Researcher: How does a binder cover exposed methionines and leucines while accommodating the acidic side chains beside them? That is the problem at this site on an HPt domain-containing protein from Candidatus Lambdaproteobacteria.

The target: MTVNKEEILSGIADAAERMGLETEDLISMIDEVLDDCINKVGRMREAAAAQDSAKLSAIGHDIKGSALNYGIVPPSAIAKDIEVRGIAAANRIDELDHLLKLIRGFGISE

The starting 81-residue minibinder: MEEIKEVLELLEKDDSFEDKLKRLRKFKKALKKNGSGSPLIPKVVKLIDLVFNSDPSDREAYFDFLKRILKALLKKEEEEQ

Backbone model:
Amino acid sequence: MTVNKEEILSGIADAAERMGLETEDLISMIDEVLDDCINKVGRMREAAAAQDSAKLSAIGHDIKGSALNYGIVPPSAIAKDIEVRGIAAANRIDELDHLLKLIRGFGISE
Amino acid sequence: MEEIKEVLELLEKDDSFEDKLKRLRKFKKALKKNGSGSPLIPKVVKLIDLVFNSDPSDREAYFDFLKRILKALLKKEEEEQ
């Protein structure tokens, strides 16, 4: 899955509008949120290695909620799939990690 | 802004979600009475309302979001002074 910076910024702007915030209010936090999500993907890999479907699903829920609050939509969709399917979606963990790191590389918070 | 700092302190206490919700509701009421006139107050009230309207399974993520937003708004306000 590929995305560009403008698509991500558009999602952030939409989230800010829904909350009555300016886009700039969210922008400064995006890199930190992405770093947190990337760290949580590390915990997903551990859960998958342990065949712990419930824990994997819980981390998926956590990443989904965190990303969606900031309008970071494409990673949240993958995280939701992992939340719903647990171990059956473990093959998407690498996809989620790659996408989060791709977006992190945009330097949205500078 | 002292009001934002008070909300952050309340959110960081080690207590139950129910107690945090009760304190947030009380604090929202106090913010509306404050009379400071800051344009940040309506934003903070709306963000607190998002927590109350969220599904219970999502509330931890909303508390974290609220804390991050309030810190960012406080930092922005302090830099403009």
């Amino acid at each position: 899955m590929t995305v560009n910076k403008e698509e991500i910024l558009s999602g952030i702007a939409d989230a800010a509008e829904r909350m009555g915030l300016e886009t700039e209010d969210l922008i400064s936090m995006i890199d930190e949120v992405l770093d947190d999500c990337i760290n949580k993907v590390g915990r997903m890999r551990e859960a998958a290695a342990a065949q712990d479907s419930a824990k994997l699903s819980a981390i998926g829920h956590d990443i989904k909620g965190s990303a969606l609050n900031y309008g970071i939509v494409p990673p949240s969709a993958i995280a939701k799939d992992i939340e719903v399917r647990g171990i059956a979606a473990a093959n998407r963990i690498d996809e989620l990690d790659h996408l989060l790191k791709l977006i992190r590389g945009f330097g949205i918070s500078e | 802004m002292e009001e934002i700092k008070e909300v952050l302190e309340l959110l960081e206490k080690d207590d139950s979600f129910e107690d945090k919700l009760k304190r947030l509701r009380k604090f929202k009421k106090a913010l509306k009475k404050n009379g400071s006139g800051s344009p940040l107050i309506p934003k903070v009230v709306k963000l607190i309302d998002l927590v109350f309207n969220s599904d219970p399974s999502d509330r931890e993520a909303y508390f974290d979001f609220l804390k991050r937003i309030l810190k960012a708004l406080l930092k922005k306000e302090e830099e403009e002074q």

Modeller: The binder meets it with helices 3 and 4. All structures and binding effects here are computed, not measured. Each trial makes swaps in the parent sequence, the best binder so far.

Researcher: In helix 4, Tyr62 grazes target Asn69 and Ala72 rests on target Met29. Is predicted binding stronger or weaker with Tyr62Leu+Ala72Leu?

Modeller: Stronger, so this becomes the parent sequence. Leu72 reaches target Asp25 as well as Met29, while Leu62 stays marginal and binder Lys43 loses its salt bridge. Fuller packing may help, though neither swap is isolated.

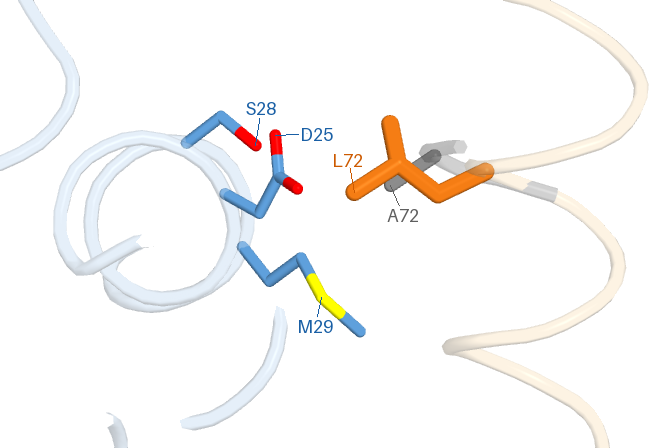
Ala72Leu, old side chain gray and new orange, with target Asp25, Ser28 and Met29 in blue. Here and below, any dashes link polar atoms that lie close in one sampled model; the text follows the consensus of the predictions, so the two can differ.

Researcher: Ser57 has a backbone hydrogen bond to target His61, and Arg68 forms salt bridges with target Glu32 and Asp36. What is the net effect of Ser57Gln+Arg68Leu?

Modeller: A large predicted loss in binding, with no reliable pose. Putting a hydrocarbon beside those acids may be costly.

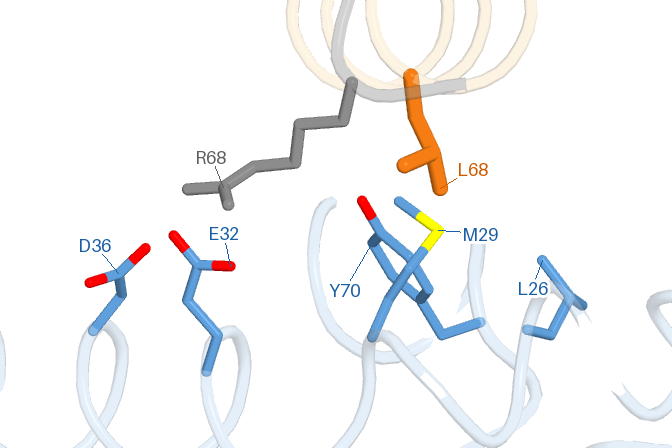
Arg68Leu overlaid on the earlier pose, near target Glu32 and Asp36.

Researcher: Leu47, in helix 3, only brushes target Leu21. How is binding affected by Leu47Asn?

Modeller: Negatively, in the prediction, and the binder's placement becomes uncertain. An amide may suit this greasy spot poorly, or destabilize the helix.

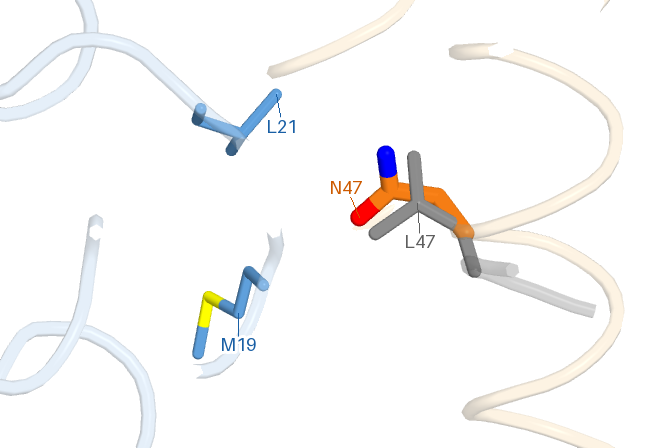
Leu47Asn near target Met19 and Leu21.

Researcher: Ala61 sits against target Gly65, with a backbone hydrogen bond to target Asn69. If we make Ala61Gly+Arg68Glu, reversing the charge facing the acids, do we lose affinity?

Modeller: No, predicted affinity is about level, and the parent sequence stays. Gly61 only skims target Asn69, and Glu68 target Met29 and Tyr70. The contacts don't explain why losing the salt bridges is tolerated.

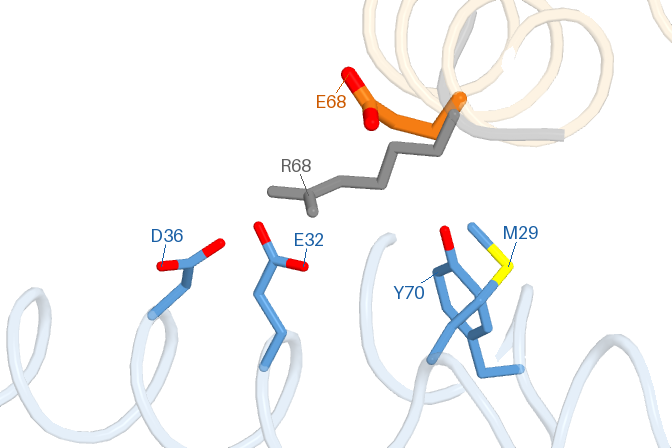
Arg68Glu near target Met29, Glu32, Asp36 and Tyr70.

Researcher: Phe65 nestles among target Met19, Leu21, Leu26, Asn69 and Tyr70. Does Phe65Val leave affinity intact?

Modeller: Yes, modelled affinity roughly holds, though the swap isn't adopted. The binder shifts, setting Val65 against target Leu26, Met29 and Tyr70 and restoring Lys43's salt bridge to target Asp25. That rearrangement may compensate for the missing ring.

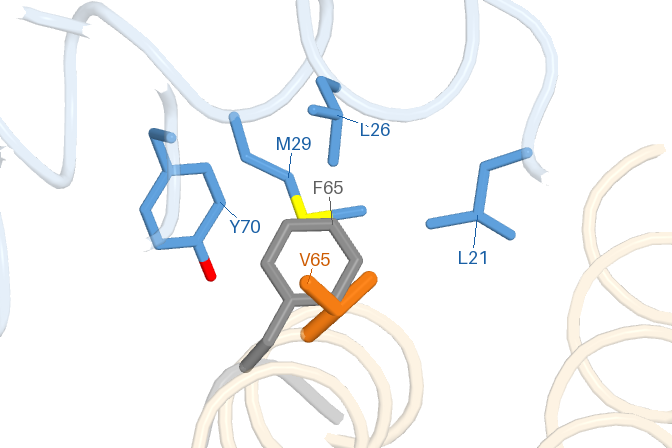
Phe65Val, with the old binder overlaid on the new pose, near target Leu26, Met29 and Tyr70.

Researcher: Arg68Ile replaces just the arginine paired with target Glu32 and Asp36. Stronger or weaker?

Modeller: Predicted binding is far weaker, with no dependable pose. Since glutamate is tolerated alongside Ala61Gly, the trouble may be a greasy side chain here more than the lost positive charge.

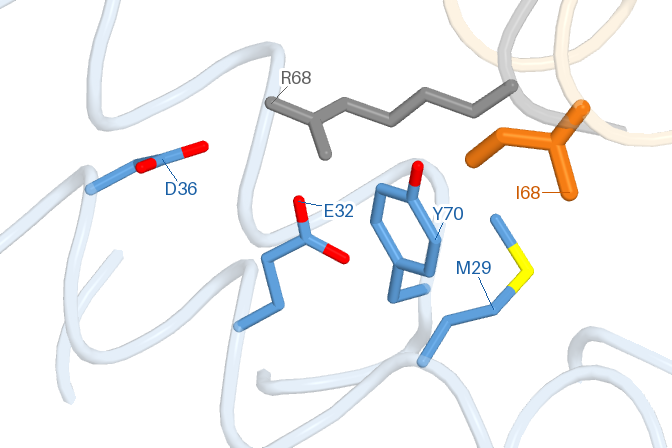
Arg68Ile overlaid on the earlier pose, near target Glu32 and Asp36.

Researcher: And the net effect of Arg68Lys, facing the same acids?

Modeller: Essentially none on computed binding, so arginine stays. Lysine keeps the bridge to target Asp36 and lies against target Met29, apparently an adequate substitute.

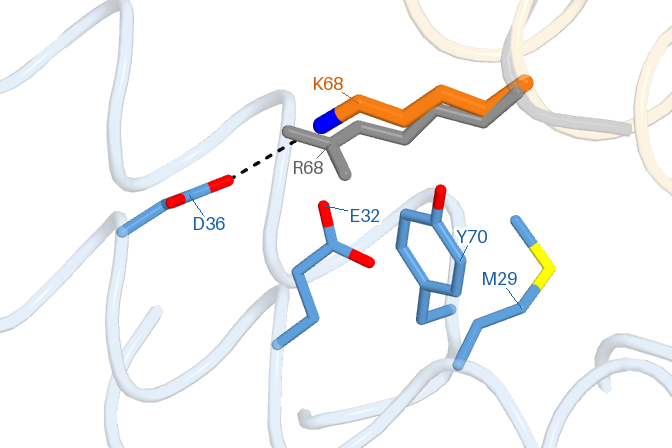
Arg68Lys near target Met29, Glu32 and Asp36.

Researcher: Asp58 grazes target His61, and Ile69 presses on target Leu21 and Met29. How is binding affected by Asp58Glu+Ile69Ala?

Modeller: Positively, by prediction, and both carry forward. Glu58 has no lasting contact and Ala69 hardly reaches isoleucine's partners, but Arg68 now meets target Val33. Less bulk might let helix 4 settle better, though either swap could be responsible.

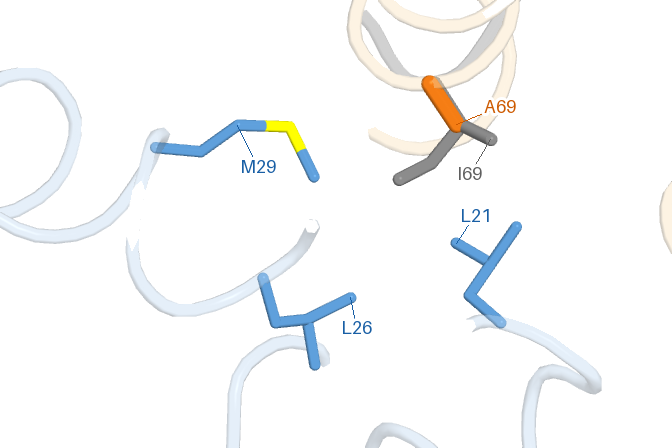
Ile69Ala near target Leu21, Leu26 and Met29.

Researcher: Leu62 lightly touches target Met19 and Asn69, Asp64 target Tyr70, and Ala69 target Leu21 and Met29. If we make Leu62Gly+Asp64Asn+Ala69Glu, do we lose affinity?

Modeller: Yes, predicted affinity falls. Glu69 hydrogen-bonds to target Tyr70, while Gly62 and Asn64 make only faint contact. Charge near the hydrophobic patch, or glycine loosening the helix, may outweigh that bond.

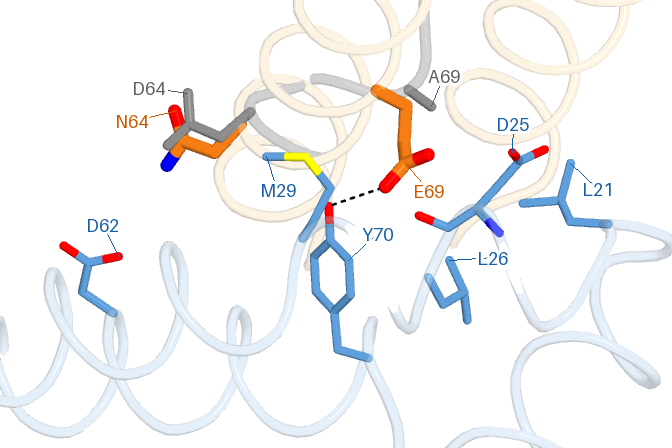
Asp64Asn+Ala69Glu near target Leu21, Met29, Asp62 and Tyr70.

Researcher: Ala61 rests on target Gly65. Does Ala61Ser leave affinity intact?

Modeller: Yes, computed affinity is about equal, and the parent sequence stands. Serine keeps that contact and adds backbone and side-chain hydrogen bonds to target Asn69, perhaps only repaying the cost of shedding water.

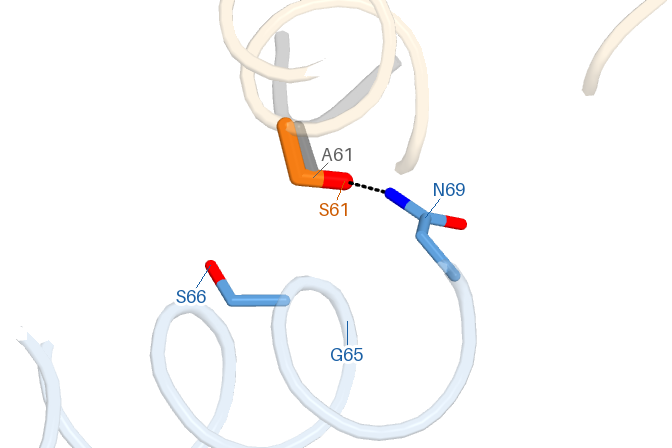
Ala61Ser near target Gly65, Ser66 and Asn69.

Researcher: Lys46, in helix 3, lies against target Met19 and Gly20. Is binding stronger or weaker with Lys46His+Ala61Ser?

Modeller: Stronger, as modelled, and both are kept. His46 hydrogen-bonds to the backbone of target Arg18, both it and Leu47 contact target Met19, and Ser61 again bonds to target Asn69. Serine alone is neutral, so histidine probably makes the difference, possibly in partnership with it.

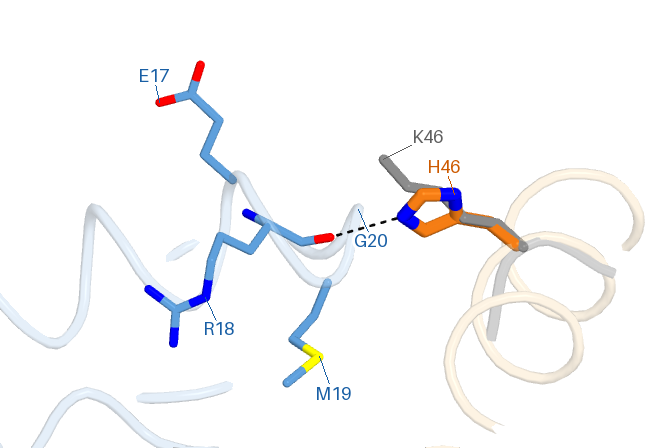
Lys46His near target Arg18, Met19 and Gly20.

Researcher: Ser57 has its backbone bond to target His61, and Leu62 now leans on target Asn69. What is the net effect of Ser57Thr+Leu62Phe?

Modeller: A net loss in predicted binding. Thr57 keeps the bond, but Phe62 turns to target Met19, Ser61 loses a hydrogen bond to target Asn69, and Leu72 leaves target Met29. The added bulk may nudge helix 4 out of place.

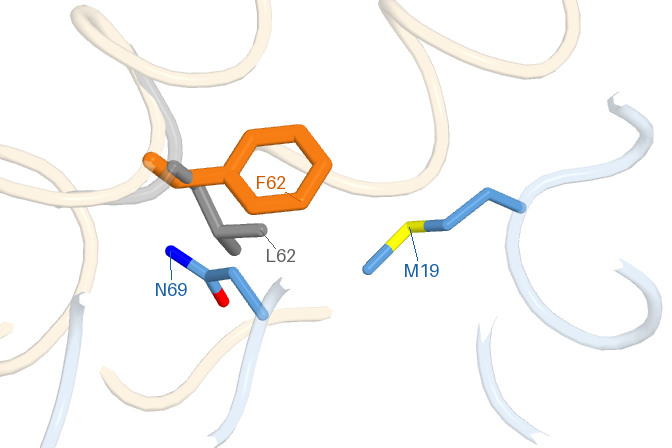
Leu62Phe near target Met19 and Asn69.

Researcher: Lys13 sits in a binder loop without steady target contact. How is binding affected by Lys13Ser?

Modeller: Positively, in the computation, so it joins the parent sequence. Ser13 doesn't engage the target either, and Leu62 loses its packing against target Asn69. The contacts don't explain this gain.

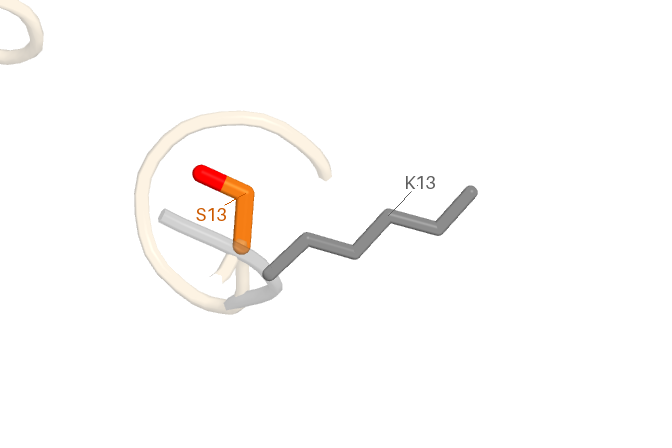
Lys13Ser, with no target residue close enough to draw.

Researcher: Lys43 skims target Gly20, Leu21 and Glu22, while Phe65 occupies its largely hydrophobic niche. If we make Lys43Pro+Phe65Tyr, do we lose affinity?

Modeller: Yes, predicted affinity falls sharply. Tyr65 hydrogen-bonds to the backbone of target Met19, but Pro43 makes no stable contact, His46 loses target Arg18, and both His46 and Leu47 come off Met19. Proline may distort helix 3, though tyrosine could share the blame.

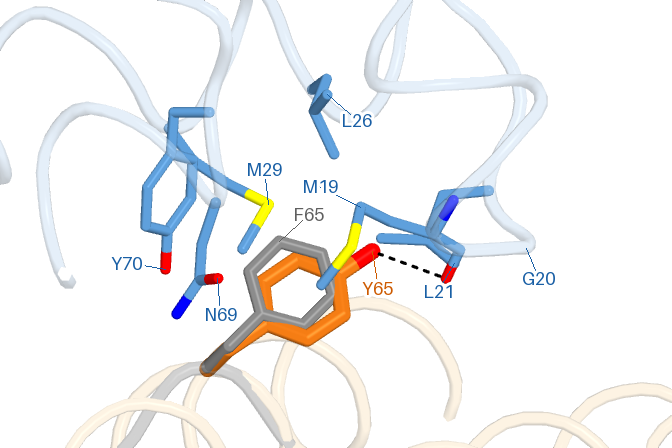
Phe65Tyr near target Met19, Leu21, Leu26 and Tyr70.

Researcher: Ala69 just reaches target Leu21 and Met29, a turn along from Phe65. Does Phe65Leu+Ala69Met leave affinity intact?

Modeller: No, modelled affinity drops steeply. Leu65 lacks the ring's contacts with target Leu21 and Asn69, Met69 presses on target Asp25 and Met29, and His46 and Leu47 again lose their hold. The longer methionine may prop the binder away.

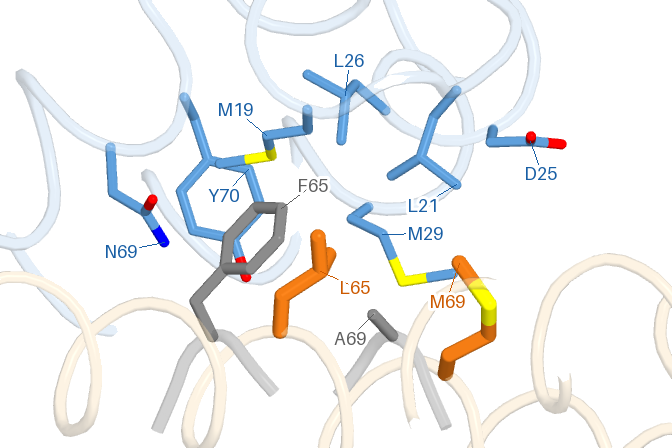
Phe65Leu+Ala69Met near target Met19, Asp25, Met29 and Tyr70.

Researcher: Ser61 and Phe65 both engage target Asn69. Stronger or weaker with Ser61Asn+Phe65Leu?

Modeller: Much weaker, by prediction. Asn61 still touches target Gly65 but loses the bonds to Asn69, and Leu65 misses target Leu21 and Leu26. The polar and hydrophobic losses probably add up.

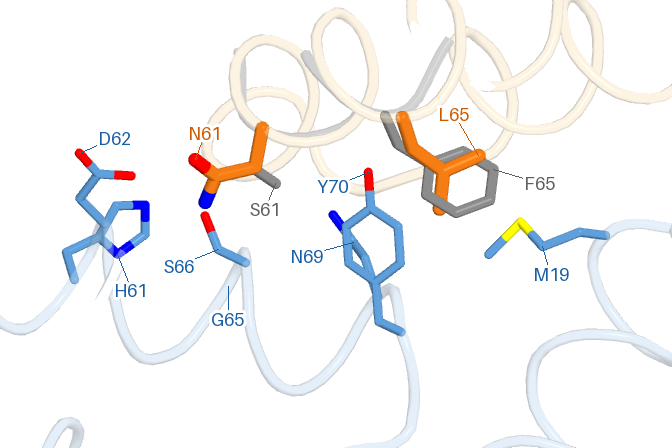
Ser61Asn+Phe65Leu near target Met19, Gly65, Asn69 and Tyr70.

Researcher: Leu72 lies against target Asp25 and Met29, with Phe65 still in its niche. What is the net effect of Phe65Leu+Leu72His?

Modeller: A net loss in computed binding. His72 keeps the packing and adds hydrogen bonds to target Asp25 and Ser28, but Leu65 again misses target Leu21 and Leu26. That makes Phe65Leu suspect, though it is not tried alone, and valine's result argues against size as the whole explanation.

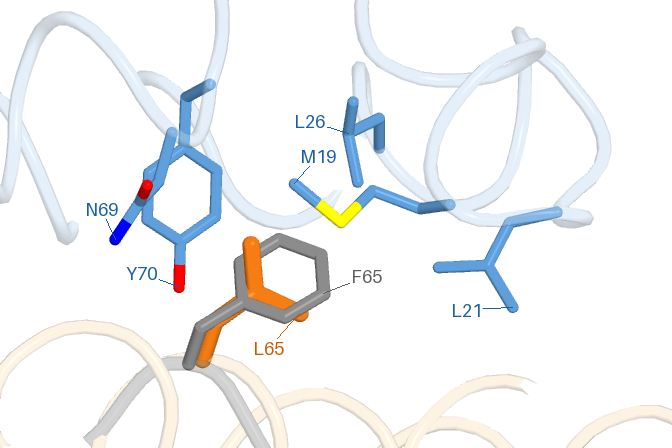
Phe65Leu near target Met19, Leu21, Leu26 and Tyr70.

Researcher: Leu31 in helix 2 and Pro42 in helix 3 have no steady target contact, while Leu50 rests on target Met19. How is binding affected by Leu31Gln+Pro42Arg+Leu50Ile?

Modeller: Positively, in the prediction, and all are kept. Gln31 and Arg42 stay off the target, Ile50 still meets target Met19, and Leu62 and Lys76 gain packing against target Asn69 and Asp25, respectively. The helices may sit better, but no single swap can be credited.

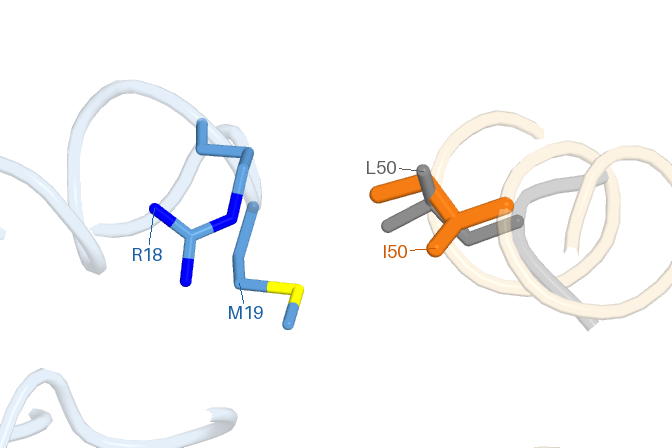
Leu50Ile near target Arg18 and Met19.

Researcher: Which design is best overall?

Modeller: That one, with a confidently modelled interface and far better predicted binding than the start. It carries Lys13Ser+Leu31Gln+Pro42Arg+Lys46His+Leu50Ile+Asp58Glu+Ala61Ser+Tyr62Leu+Ile69Ala+Ala72Leu.

Its sequence: MEEIKEVLELLESDDSFEDKLKRLRKFKKAQKKNGSGSPLIRKVVHLIDIVFNSDPSERESLFDFLKRALKLLLKKEEEEQ

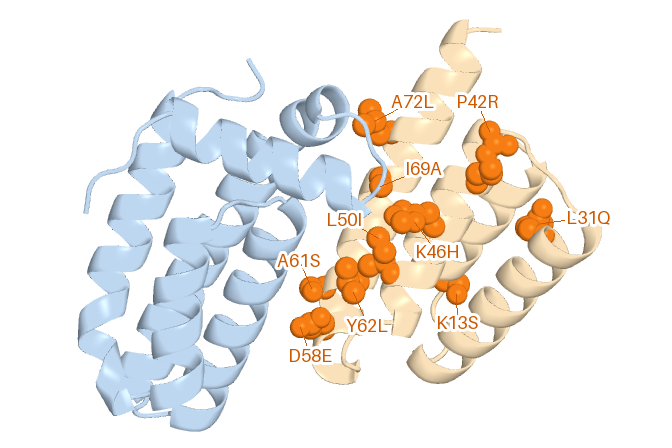
The final complex, target pale blue and binder pale orange, with side chains changed from the start as orange spheres.

Researcher: So what does this target want from a binder?

Modeller: The predictions favor hydrophobic cover with polar partners around it. On helix 3, that means Leu47 and Ile50 over target Met19, and His46 bonding to the backbone of target Arg18. On helix 4, Phe65 spans target Met19, Leu21, Leu26 and Tyr70, although valine manages in a shifted pose, and Leu73 also covers target Leu21. Ser57 and Ser61 hydrogen-bond to target His61 and Asn69, respectively. Arg68 pairs with target Glu32 and Asp36, with lysine a workable alternative, while Leu72 and Lys76 meet target Asp25.

The predictions disfavor a hydrophobic side chain at binder position 68 and asparagine at 47. Less certainly, because those swaps come in combinations, they favor keeping 69 small and avoiding proline at 43, asparagine at 61, glycine or phenylalanine at 62, and leucine or tyrosine at 65.